# Designing a minibinder against a Microscillaceae SGNH esterase

The target is an SGNH hydrolase-type esterase domain-containing protein from a Microscillaceae bacterium.

Target sequence: MSVLVVGVSDMSYNTGNGYASYPNIEKIRNAQRKAAFRAGCAFWDLYEAMGGANSMPSWVFAKPVALASRDFTHFTAPGAQLVSEMLYNAILTEYDEYNALFN

Starting binder: DDDDDDDEELKEAVLEFFRWLAGVDDDDDDEFKEIAERLMRLLEALGIKIIAFEYPPDLDLDEEGVLEFIEEKKKKDPGIFFDEYYQ

Folding the sequences together gives this model.
């Protein structure tokens, strides 16, 4: 049984001078990655997959349709669809190496 | 005998996980049905369990607490586990 830990998404807020990621998001992502590897699990870095620092506003204001909600935290249905596609492809790519038993 | 019931449980867990990502309770699943099926089949074929959890943005994180959460969920039945993590 393999275990995959899915990391936190970006979460941003209005600083009054633009949008920025909450300062703890990268710390949380790093802790999840370290804990996952210590536990013998794989890790999928959703934060980086969506674009990393300050990426959530790009998802909220995406065209032609918003990919994240105006709470700058949750995805819209199209955004969740995209995240789901990214997760599927990440698993497929990561675990193609198990077929390295081309032995 | 009951393998089909297990497949439906995993597919529903995948759909619930996608609803959780979208922050919705009871939205129309038609947009997710195809990708949920593909993901369910992939997870089952590879024997993968997913653990996901959300943190409040002001959390002063404790890596050991995250590790304990992961180790606890690893001991549970196969599936998808997602929740809000508070430490």
């Amino acid at each position: 049984m393999s275990v995959l830990v899915v990391g936190v998404s970006d979460m941003s807020y209005n600083t009054g001078n633009g949008y920025a990621s909450y300062p703890n998001i990268e710390k949380i992502r790093n802790a999840q990655r370290k804990a996952a590897f210590r536990a013998g699990c794989a890790f999928w870095d959703l934060y980086e997959a969506m674009g990393g620092a300050n990426s959530m506003p790009s998802w909220v204001f995406a065209k032609p349709v918003a990919l994240a909600s105006r709470d700058f935290t949750h995805f819209t249905a199209p955004g969740a669809q995209l995240v789901s596609e990214m997760l599927y492809n990440a698993i497929l790519t990561e675990y193609d190496e198990y077929n390295a038993l081309f032995n | 005998d009951d393998d089909d019931d297990d497949d439906e449980e995993l597919k529903e867990a995948v759909l619930e996980f996608f609803r959780w990502l979208a922050g919705v309770d009871d939205d129309d699943d038609d947009e997710f049905k195809e990708i949920a099926e593909r993901l369910m089949r992939l997870l089952e074929a590879l024997g993968i369990k997913i653990i996901a959890f959300e943190y409040p943005p002001d959390l002063d994180l404790d890596e050991e607490g995250v590790l304990e959460f992961i180790e606890e969920k690893k001991k549970k039945d196969p599936g998808i586990f997602f929740d809000e993590y508070y430490q």

All complexes here are computer models, so structures and binding outcomes alike are predicted rather than measured.

## Variant 1

Judged against the starting design, Asp7→Leu + Phe18→Gln + Gly47→Asn + Asp77→Gly is predicted to improve binding. In the binder's first helix, Gln18 hydrogen-bonds to target Ser84, where Phe18 simply rested against it. Asn47, just before the binder's strand, keeps glycine's backbone bond to target Ser2 and adds contact with Met1. Positions 7 and 77 make no lasting contact. Either new interaction could help, and all four mutations carry forward as the current lead.

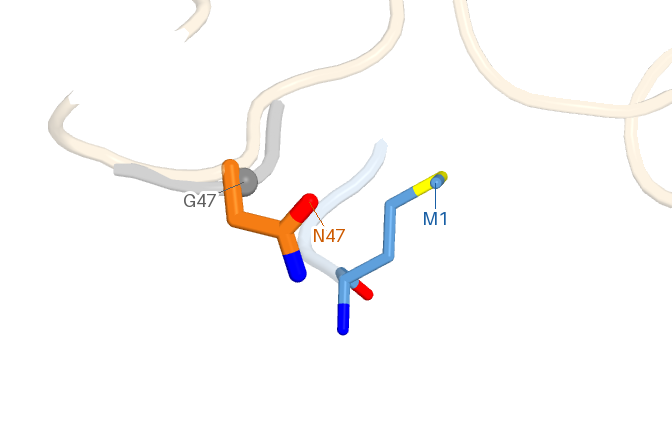
Gly47→Asn beside target Met1, with the old side chain gray, the new one orange and target residues blue. Dashes in these pictures mark polar contacts in a single prediction; some don't hold up in repeat predictions, and the text doesn't count them.

## Variant 2

The Ile35→Val + Lys49→Met + Ile51→Trp + Pro78→Thr variant is modeled to engage the target much less strongly than the current lead. Met49 and Trp51 preserve the strand's backbone pairing, Thr78 still meets target Met1, and Val35 trades target Glu85 for Gln81. However, the binder's third helix loses contact with target Val3, Val5 and Cys41. Bulky tryptophan may be crowding that helix away.

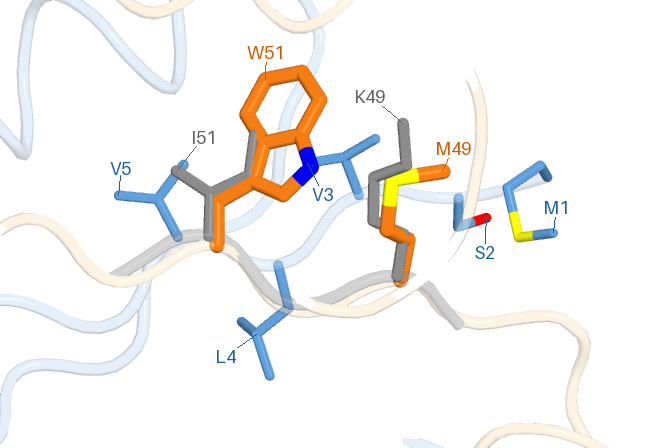
Lys49→Met and Ile51→Trp along target Met1 through Val5.

## Variant 3

Phe32→His + Leu39→Arg + Phe53→Leu + Asp58→Tyr is expected to weaken binding sharply. In the binder's second helix, Phe32 covered target Ala77 and Ala80, while Leu39 lay against Leu87 and Tyr88. Their polar replacements hold neither patch, probably because these surfaces suit hydrophobic partners. Leu53 gains contact with target Val5 and a backbone bond to Val6, and position 58 stays uninvolved.

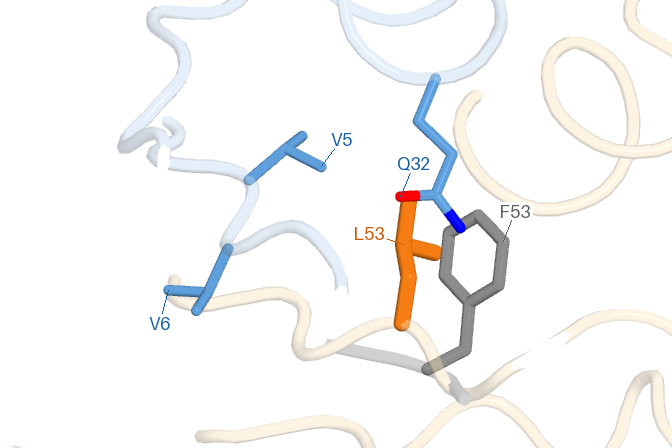
Phe53→Leu near target Val5, Val6 and Gln32.

## Variant 4

Against the current lead, Phe17→Gln + Glu31→Arg + Ile51→Tyr + Pro57→Arg is predicted to make a far poorer binder. No reliable complex emerges, so only the old contacts offer clues. Binder Phe17 and Glu31 were peripheral, but Ile51 sat against target Val3 and loop residue Pro57 against Met11 and Tyr22. Larger, more polar side chains may fit those two spots badly.

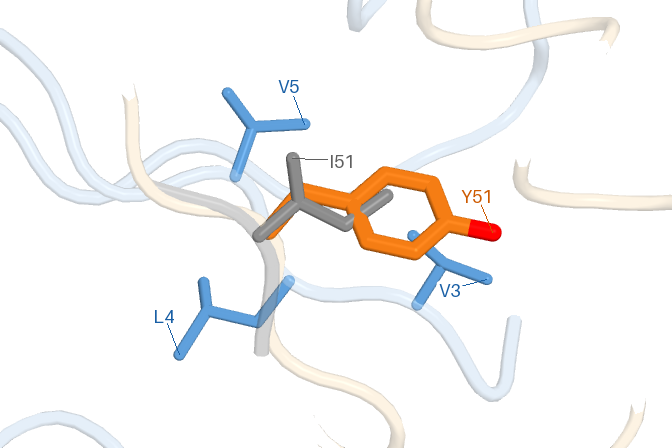
Ile51→Tyr beside target Val3, Leu4 and Val5.

## Variant 5

Next is Lys11→Arg + Tyr55→Ala + Leu61→Val, which enhances predicted binding. In the loop after the binder's strand, Ala55 still touches target Ile28, and Val61 still meets Lys27, Ile28 and Ala31. The backbone bonding to target Asn24 moves from binder Pro57 to Asp58 and Leu59. Smaller side chains may let the loop settle more comfortably, while Arg11 makes no lasting contact. This becomes the current lead.

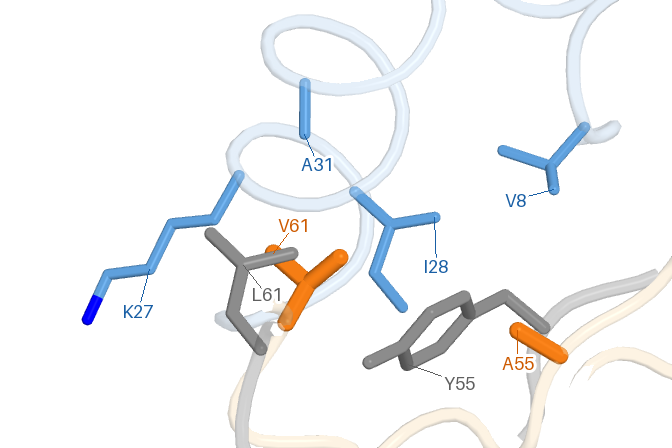
Leu61→Val and Tyr55→Ala with target Val8, Lys27, Ile28 and Ala31.

## Variant 6

Judged against the current lead, Gln18→Val + Val24→Ile + Leu46→Arg + Ile48→Leu confers improved binding in the model. At the start of the binder's strand, Leu48 nestles against target Ser2, Val3, Leu4 and Ile91, a site isoleucine only grazed. Leucine's different branching may fit better. Arg46, ending the second helix, exchanges contact with target Tyr95 for a hydrogen bond to the Ile91 backbone.

Binder Ile24 makes no lasting contact, and Val18 gives up the bond to target Ser84, so that bond appears dispensable. All four mutations join the current lead.

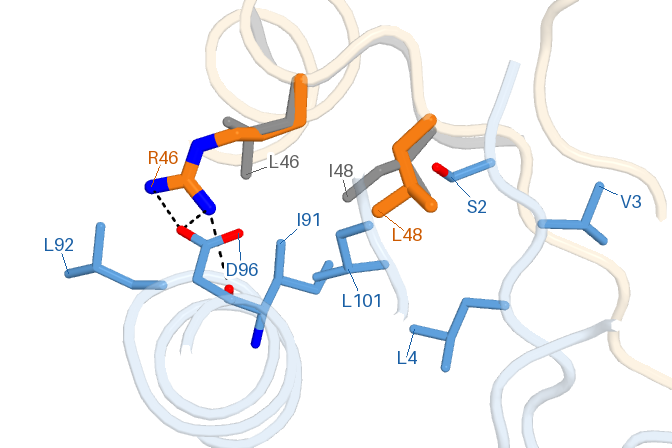
Ile48→Leu and Leu46→Arg near target Ser2, Val3, Leu4, Ile91 and Leu92.

## Variant 7

The Val14→Leu + Arg19→Glu + Lys49→Arg variant is predicted to bind far less strongly than the current lead. Arg49 keeps lysine's contacts, and Glu19 only brushes target Ala80. Leu14 newly reaches target Leu87, Tyr88 and Ile91, and binder Leu10 and Arg11 also meet Tyr88. Meanwhile, binder Leu21 loses its backbone bond to target Phe75 and its contact with Val83. The first helix seems to rearrange, sacrificing a more useful anchor.

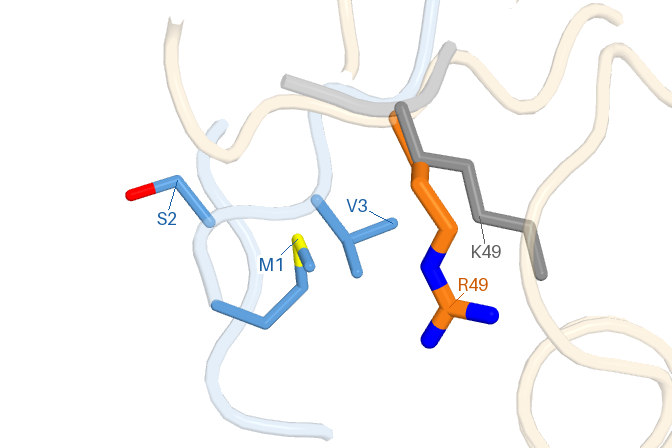
Lys49→Arg beside target Met1, Ser2 and Val3.

## Variant 8

Val18→Phe + Ile51→Val + Phe53→Leu + Asp60→Glu is expected to weaken binding greatly. Phe18 reaches target Phe75, Ala80 and Val83, but the binder shifts and its Leu21 loses hold of Phe75 and Val83, perhaps displaced by the ring. Val51 keeps its backbone bonds yet no longer reaches target Val3. Leu53 again engages target Val5 and Val6, and Glu60 stays marginal.

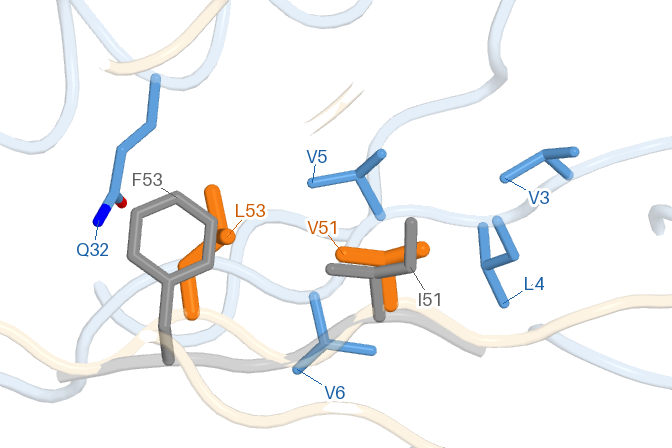
Phe53→Leu and Ile51→Val with target Val3 through Val6 and Gln32.

## Variant 9

Against the current lead, Leu39→Phe + Ile50→Tyr + Glu54→Lys + Asp58→Ser leaves a much poorer predicted binder. Phe39 abandons leucine's seat on target Ser84, Leu87 and Tyr88, while Tyr50 presses against Leu4 and Ile91. Ser58 lacks the backbone bond to target Asn24, and Lys54 loses a faint contact with Val8. The binder repositions, possibly because the rings need too much room.

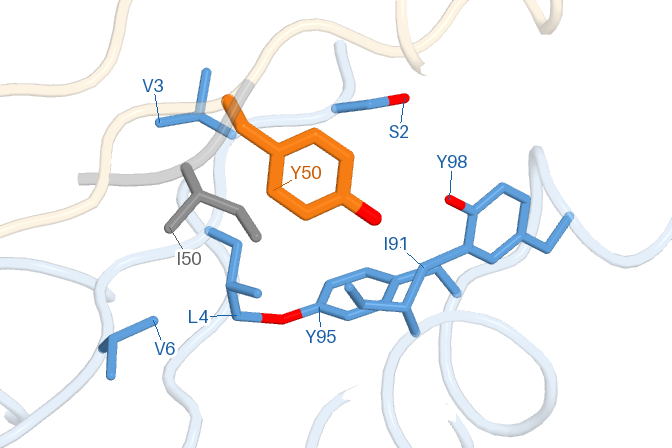
Ile50→Tyr among target residues including Leu4, Val6, Ile91 and Tyr95.

## Variant 10

Here the mutations are Lys49→Arg + Ile51→Val + Phe53→Leu, and modeled binding falls steeply. All sit in the binder's strand, which stays paired and even gains a bond from Leu53 to target Val6. But neither Arg49 nor Val51 touches target Val3 as its predecessor did, and binder Leu21 loses its anchor. Backbone pairing alone seems insufficient.

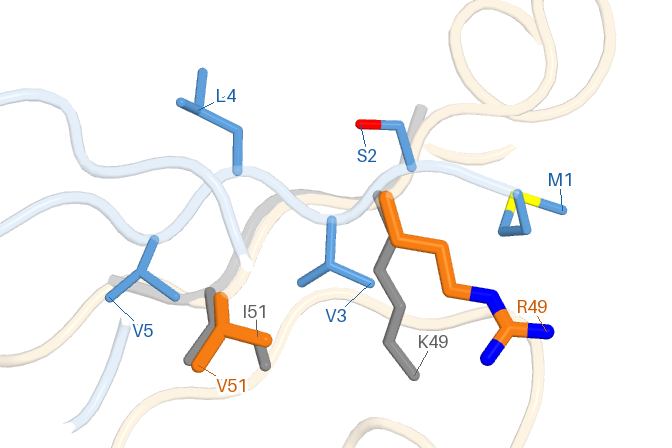
Lys49→Arg and Ile51→Val opposite target Met1 through Val5.

## Variant 11

Judged against the current lead, Phe32→Val + Leu59→Phe + Glu63→Asp + Val66→Ala confers greatly diminished predicted binding. Val32 cannot reach target Ala77 and Ala80, and Phe59 loses the backbone bond to Asn24. In the third helix, Asp63 retains the salt bridge to target Arg38, but Ala66 only skims Ala31, Gln32 and Ala35, which valine covered. Lost hydrophobic coverage is a plausible cause.

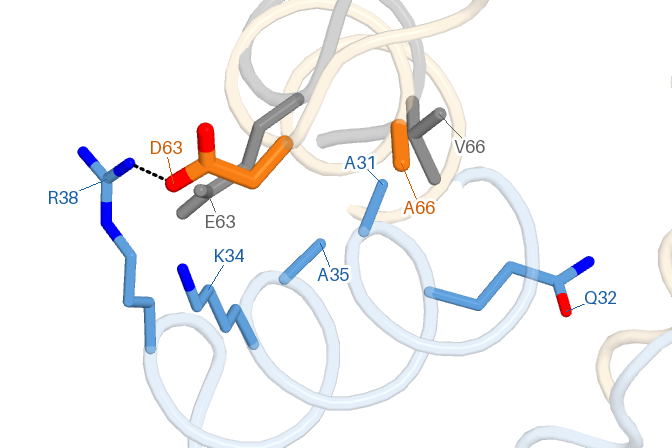
Glu63→Asp and Val66→Ala facing target Ala31, Gln32, Lys34, Ala35 and Arg38.

## Variant 12

The Phe17→Leu + Ala52→Ser + Phe53→Met + Val66→Ala variant is computed to engage the target much less strongly than the current lead. Leu17 drops the contact with target Leu87, and Ala66 again looks too small for its patch. Ser52 remains marginal. Met53 adds contacts with target Val5 and Val6, but the binder moves and its Leu21 anchor goes.

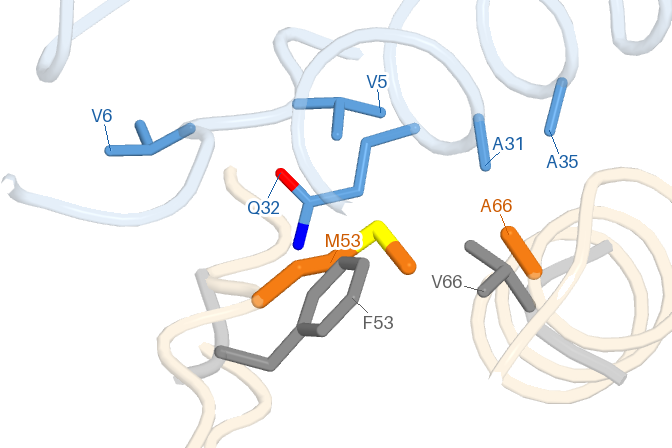
Phe53→Met and Val66→Ala near target Val5, Val6, Ala31, Gln32 and Ala35.

## Variant 13

Leu43→Tyr + Leu59→Phe + Glu64→Asn + Leu67→Phe is expected to weaken binding severely. Asn64 reduces a salt bridge with target Arg38 to a neutral hydrogen bond, and Phe67 loses Ala35 while keeping Arg38 and Ala39. Both may loosen the third helix. Tyr43 loses a light touch on target Ile91, and binder Arg46 loses its bond there. Phe59 keeps the bond to target Asn24 this time.

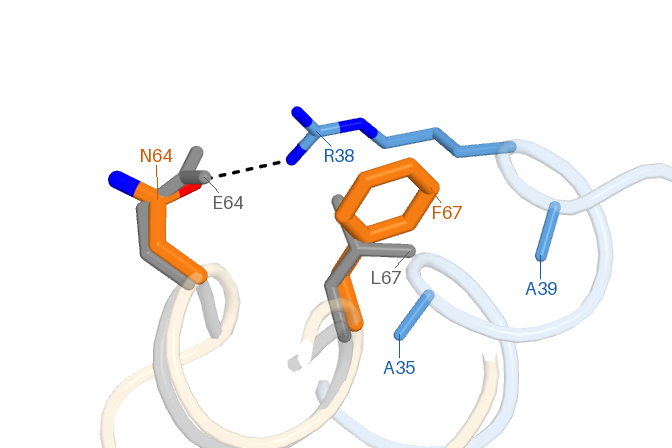
Leu67→Phe and Glu64→Asn against target Ala35, Arg38 and Ala39.

## Variant 14

Against the current lead, Arg46→Asn + Glu64→Asn + Val66→Tyr + Leu67→Phe is predicted to yield a far poorer binder. Asn46 touches target Tyr95 instead of bonding to Ile91. The binder sits differently, and positions 64, 66 and 67 all leave their partners along target Ala31 through Ala39. That alanine-rich face probably needs a close approach, which two aromatic rings would obstruct.

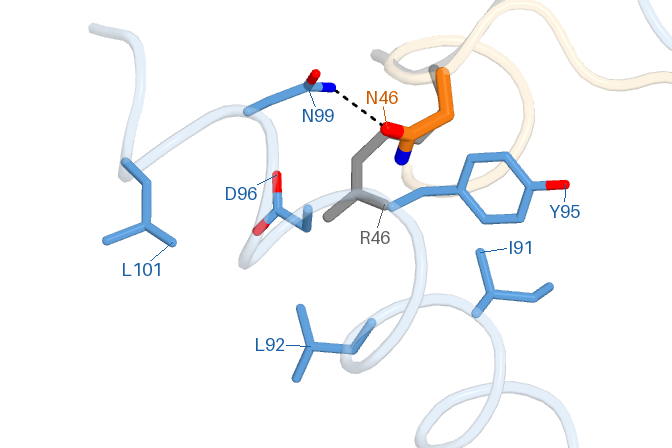
Arg46→Asn near target Ile91, Leu92, Tyr95 and Asp96.

## Variant 15

With Glu34→Ser + Ile51→Val + Leu59→Ala, predicted binding is greatly diminished. Binder position 34 is off the interface, and Ala59 keeps the backbone bond to target Asn24. Val51 again loses target Val3, suggesting that isoleucine's extra carbon matters. The binder's first helix also trades target Phe75 for Tyr88, a distant change the local contacts do not explain.

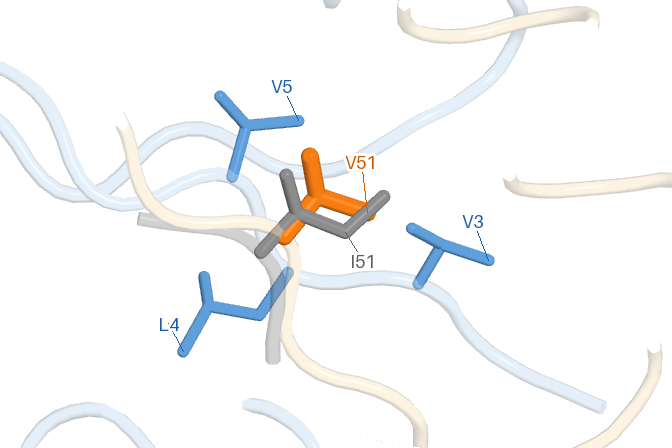
Ile51→Val next to target Val3, Leu4 and Val5.

## Variant 16

Judged against the current lead, Phe32→Val + Asp60→Ser + Glu71→Ile + Pro78→Leu confers much weaker modeled binding. The binder shifts, and none of the new residues holds the target. Positions 60 and 71 were marginal already, so the likelier costs are Phe32's cover of target Ala77 and Ala80 and Pro78's contact with Met1.

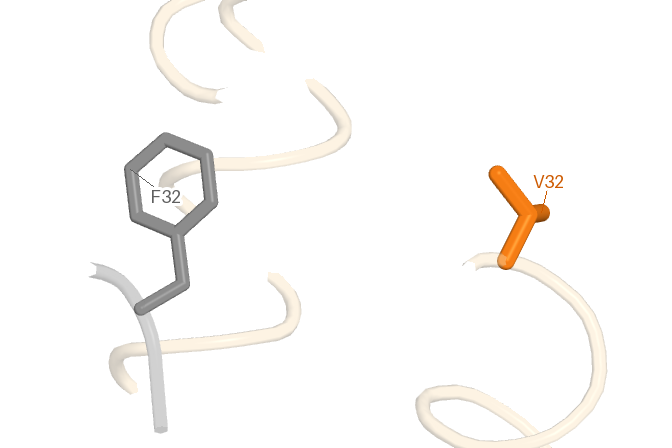
Phe32→Val with the old binder laid onto the new pose and no target residue close enough to draw.

## Variant 17

The Leu48→Ile + Ala52→Arg + Pro56→Glu + Ile70→Lys variant is predicted to bind far less strongly than the current lead. The model finds no trustworthy placement for it. Lys70 puts a charge where isoleucine met hydrophobic target Val5, Ala35 and Ala36, which is probably costly. Ile48 restores a residue that previously made only light contact, while Arg52 and Glu56 add charges near target Val6 and Ile28.

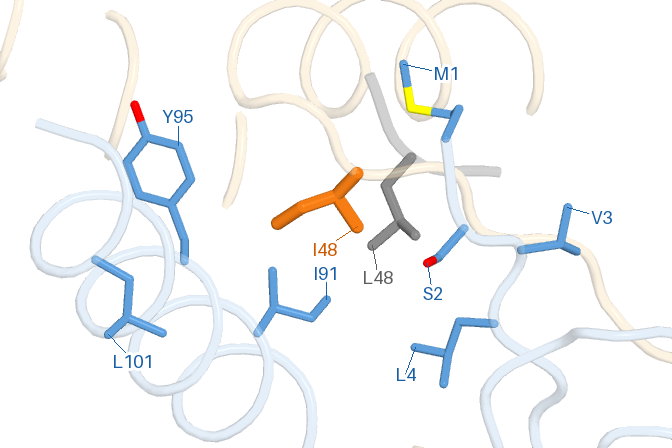
Leu48→Ile among target residues including Ser2, Val3, Leu4 and Ile91.

## Variant 18

Lys49→Arg + Ile51→Val + Leu59→Ala is expected to weaken binding sharply. As in variant 10, binder positions 49 and 51 keep their backbone bonds but release target Val3, and Ala59 still bonds to Asn24. Binder Arg11 gains a salt bridge to target Glu85, which apparently cannot offset the losses at Val3 and at the binder's Leu21 anchor.

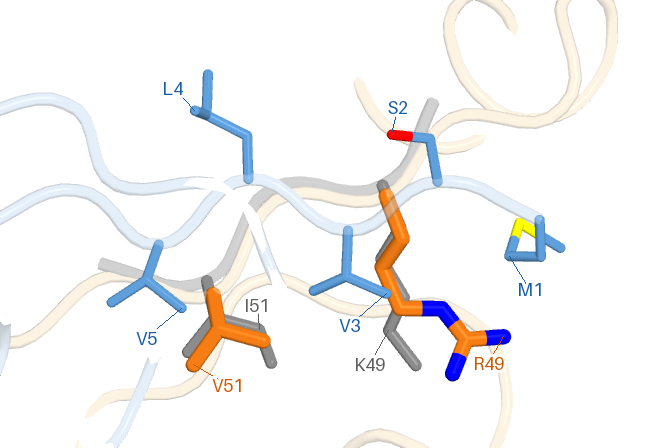
Lys49→Arg and Ile51→Val alongside target Met1 through Val5.

## Variant 19

Against the current lead, Arg38→Tyr + Leu59→Val + Asp60→Gly + Glu71→Gln is predicted to give a much poorer binder. Tyr38 loses the contact binder Arg38 made with target Tyr88, and farther along that helix Arg46 loses its bond to target Ile91. The other mutated positions keep their contacts. Glycine may loosen the loop, but the contacts do not fully explain so large a drop.

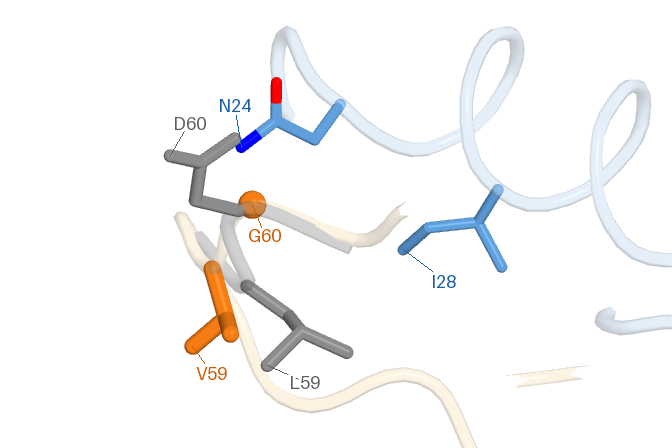
Leu59→Val and Asp60→Gly near target Asn24 and Ile28.

## The best design and what the target wants

The best design is variant 6, which builds on variants 1 and 5 and is predicted to bind far better than the start.

Final sequence: DDDDDDLEELREAVLEFVRWLAGIDDDDDDEFKEIAERLMRLLEARNLKIIAFEAPPDLDVDEEGVLEFIEEKKKKGPGIFFDEYYQ

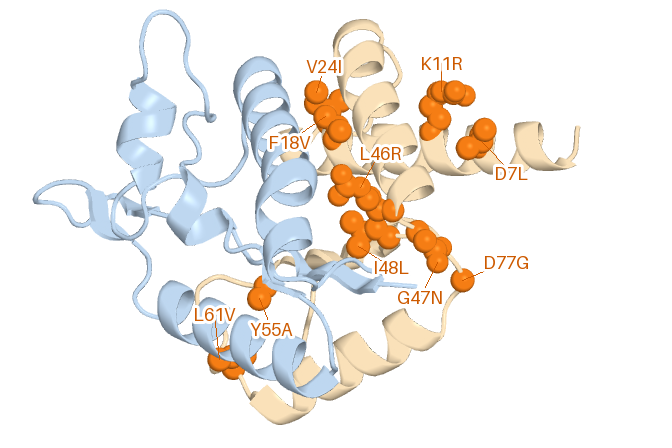
The whole final complex, with the target pale blue, the binder pale orange and side chains that differ from the start as orange spheres.

Every variant combines mutations, so single-position preferences are inferences. The predictions favor a binder strand paired with target Ser2, Leu4 and Val6, with well-fitted side chains: Leu48 reaching target Ile91, and Lys49 and Ile51 covering Val3. Every variant replacing binder Ile51, whether with something larger or smaller, fares much worse.

Along the target helix from Ala77 to Leu92, they favor hydrophobic binder residues Phe17, Phe32, Ile35, Leu39 and Leu42, with Arg38 against target Tyr88 and Arg46 bonding to the Ile91 backbone. Binder Leu21 should keep its backbone bond to target Phe75.

On the target's alanine-rich helix, they favor aliphatic binder residues Val66, Leu67 and Ile70, with acidic Glu63 and Glu64 pairing with target Arg38. The binder's preceding loop does well with compact Ala55 and Val61, Pro57 against target Met11 and Tyr22, and backbone bonds to Asn24.

The predictions disfavor charges on hydrophobic patches, aromatic rings in place of snug aliphatic residues, and shrinking binder Phe32 or Val66. New contacts between the binder's first helix and target Tyr88 are a warning sign when they come with the loss of the Leu21 anchor.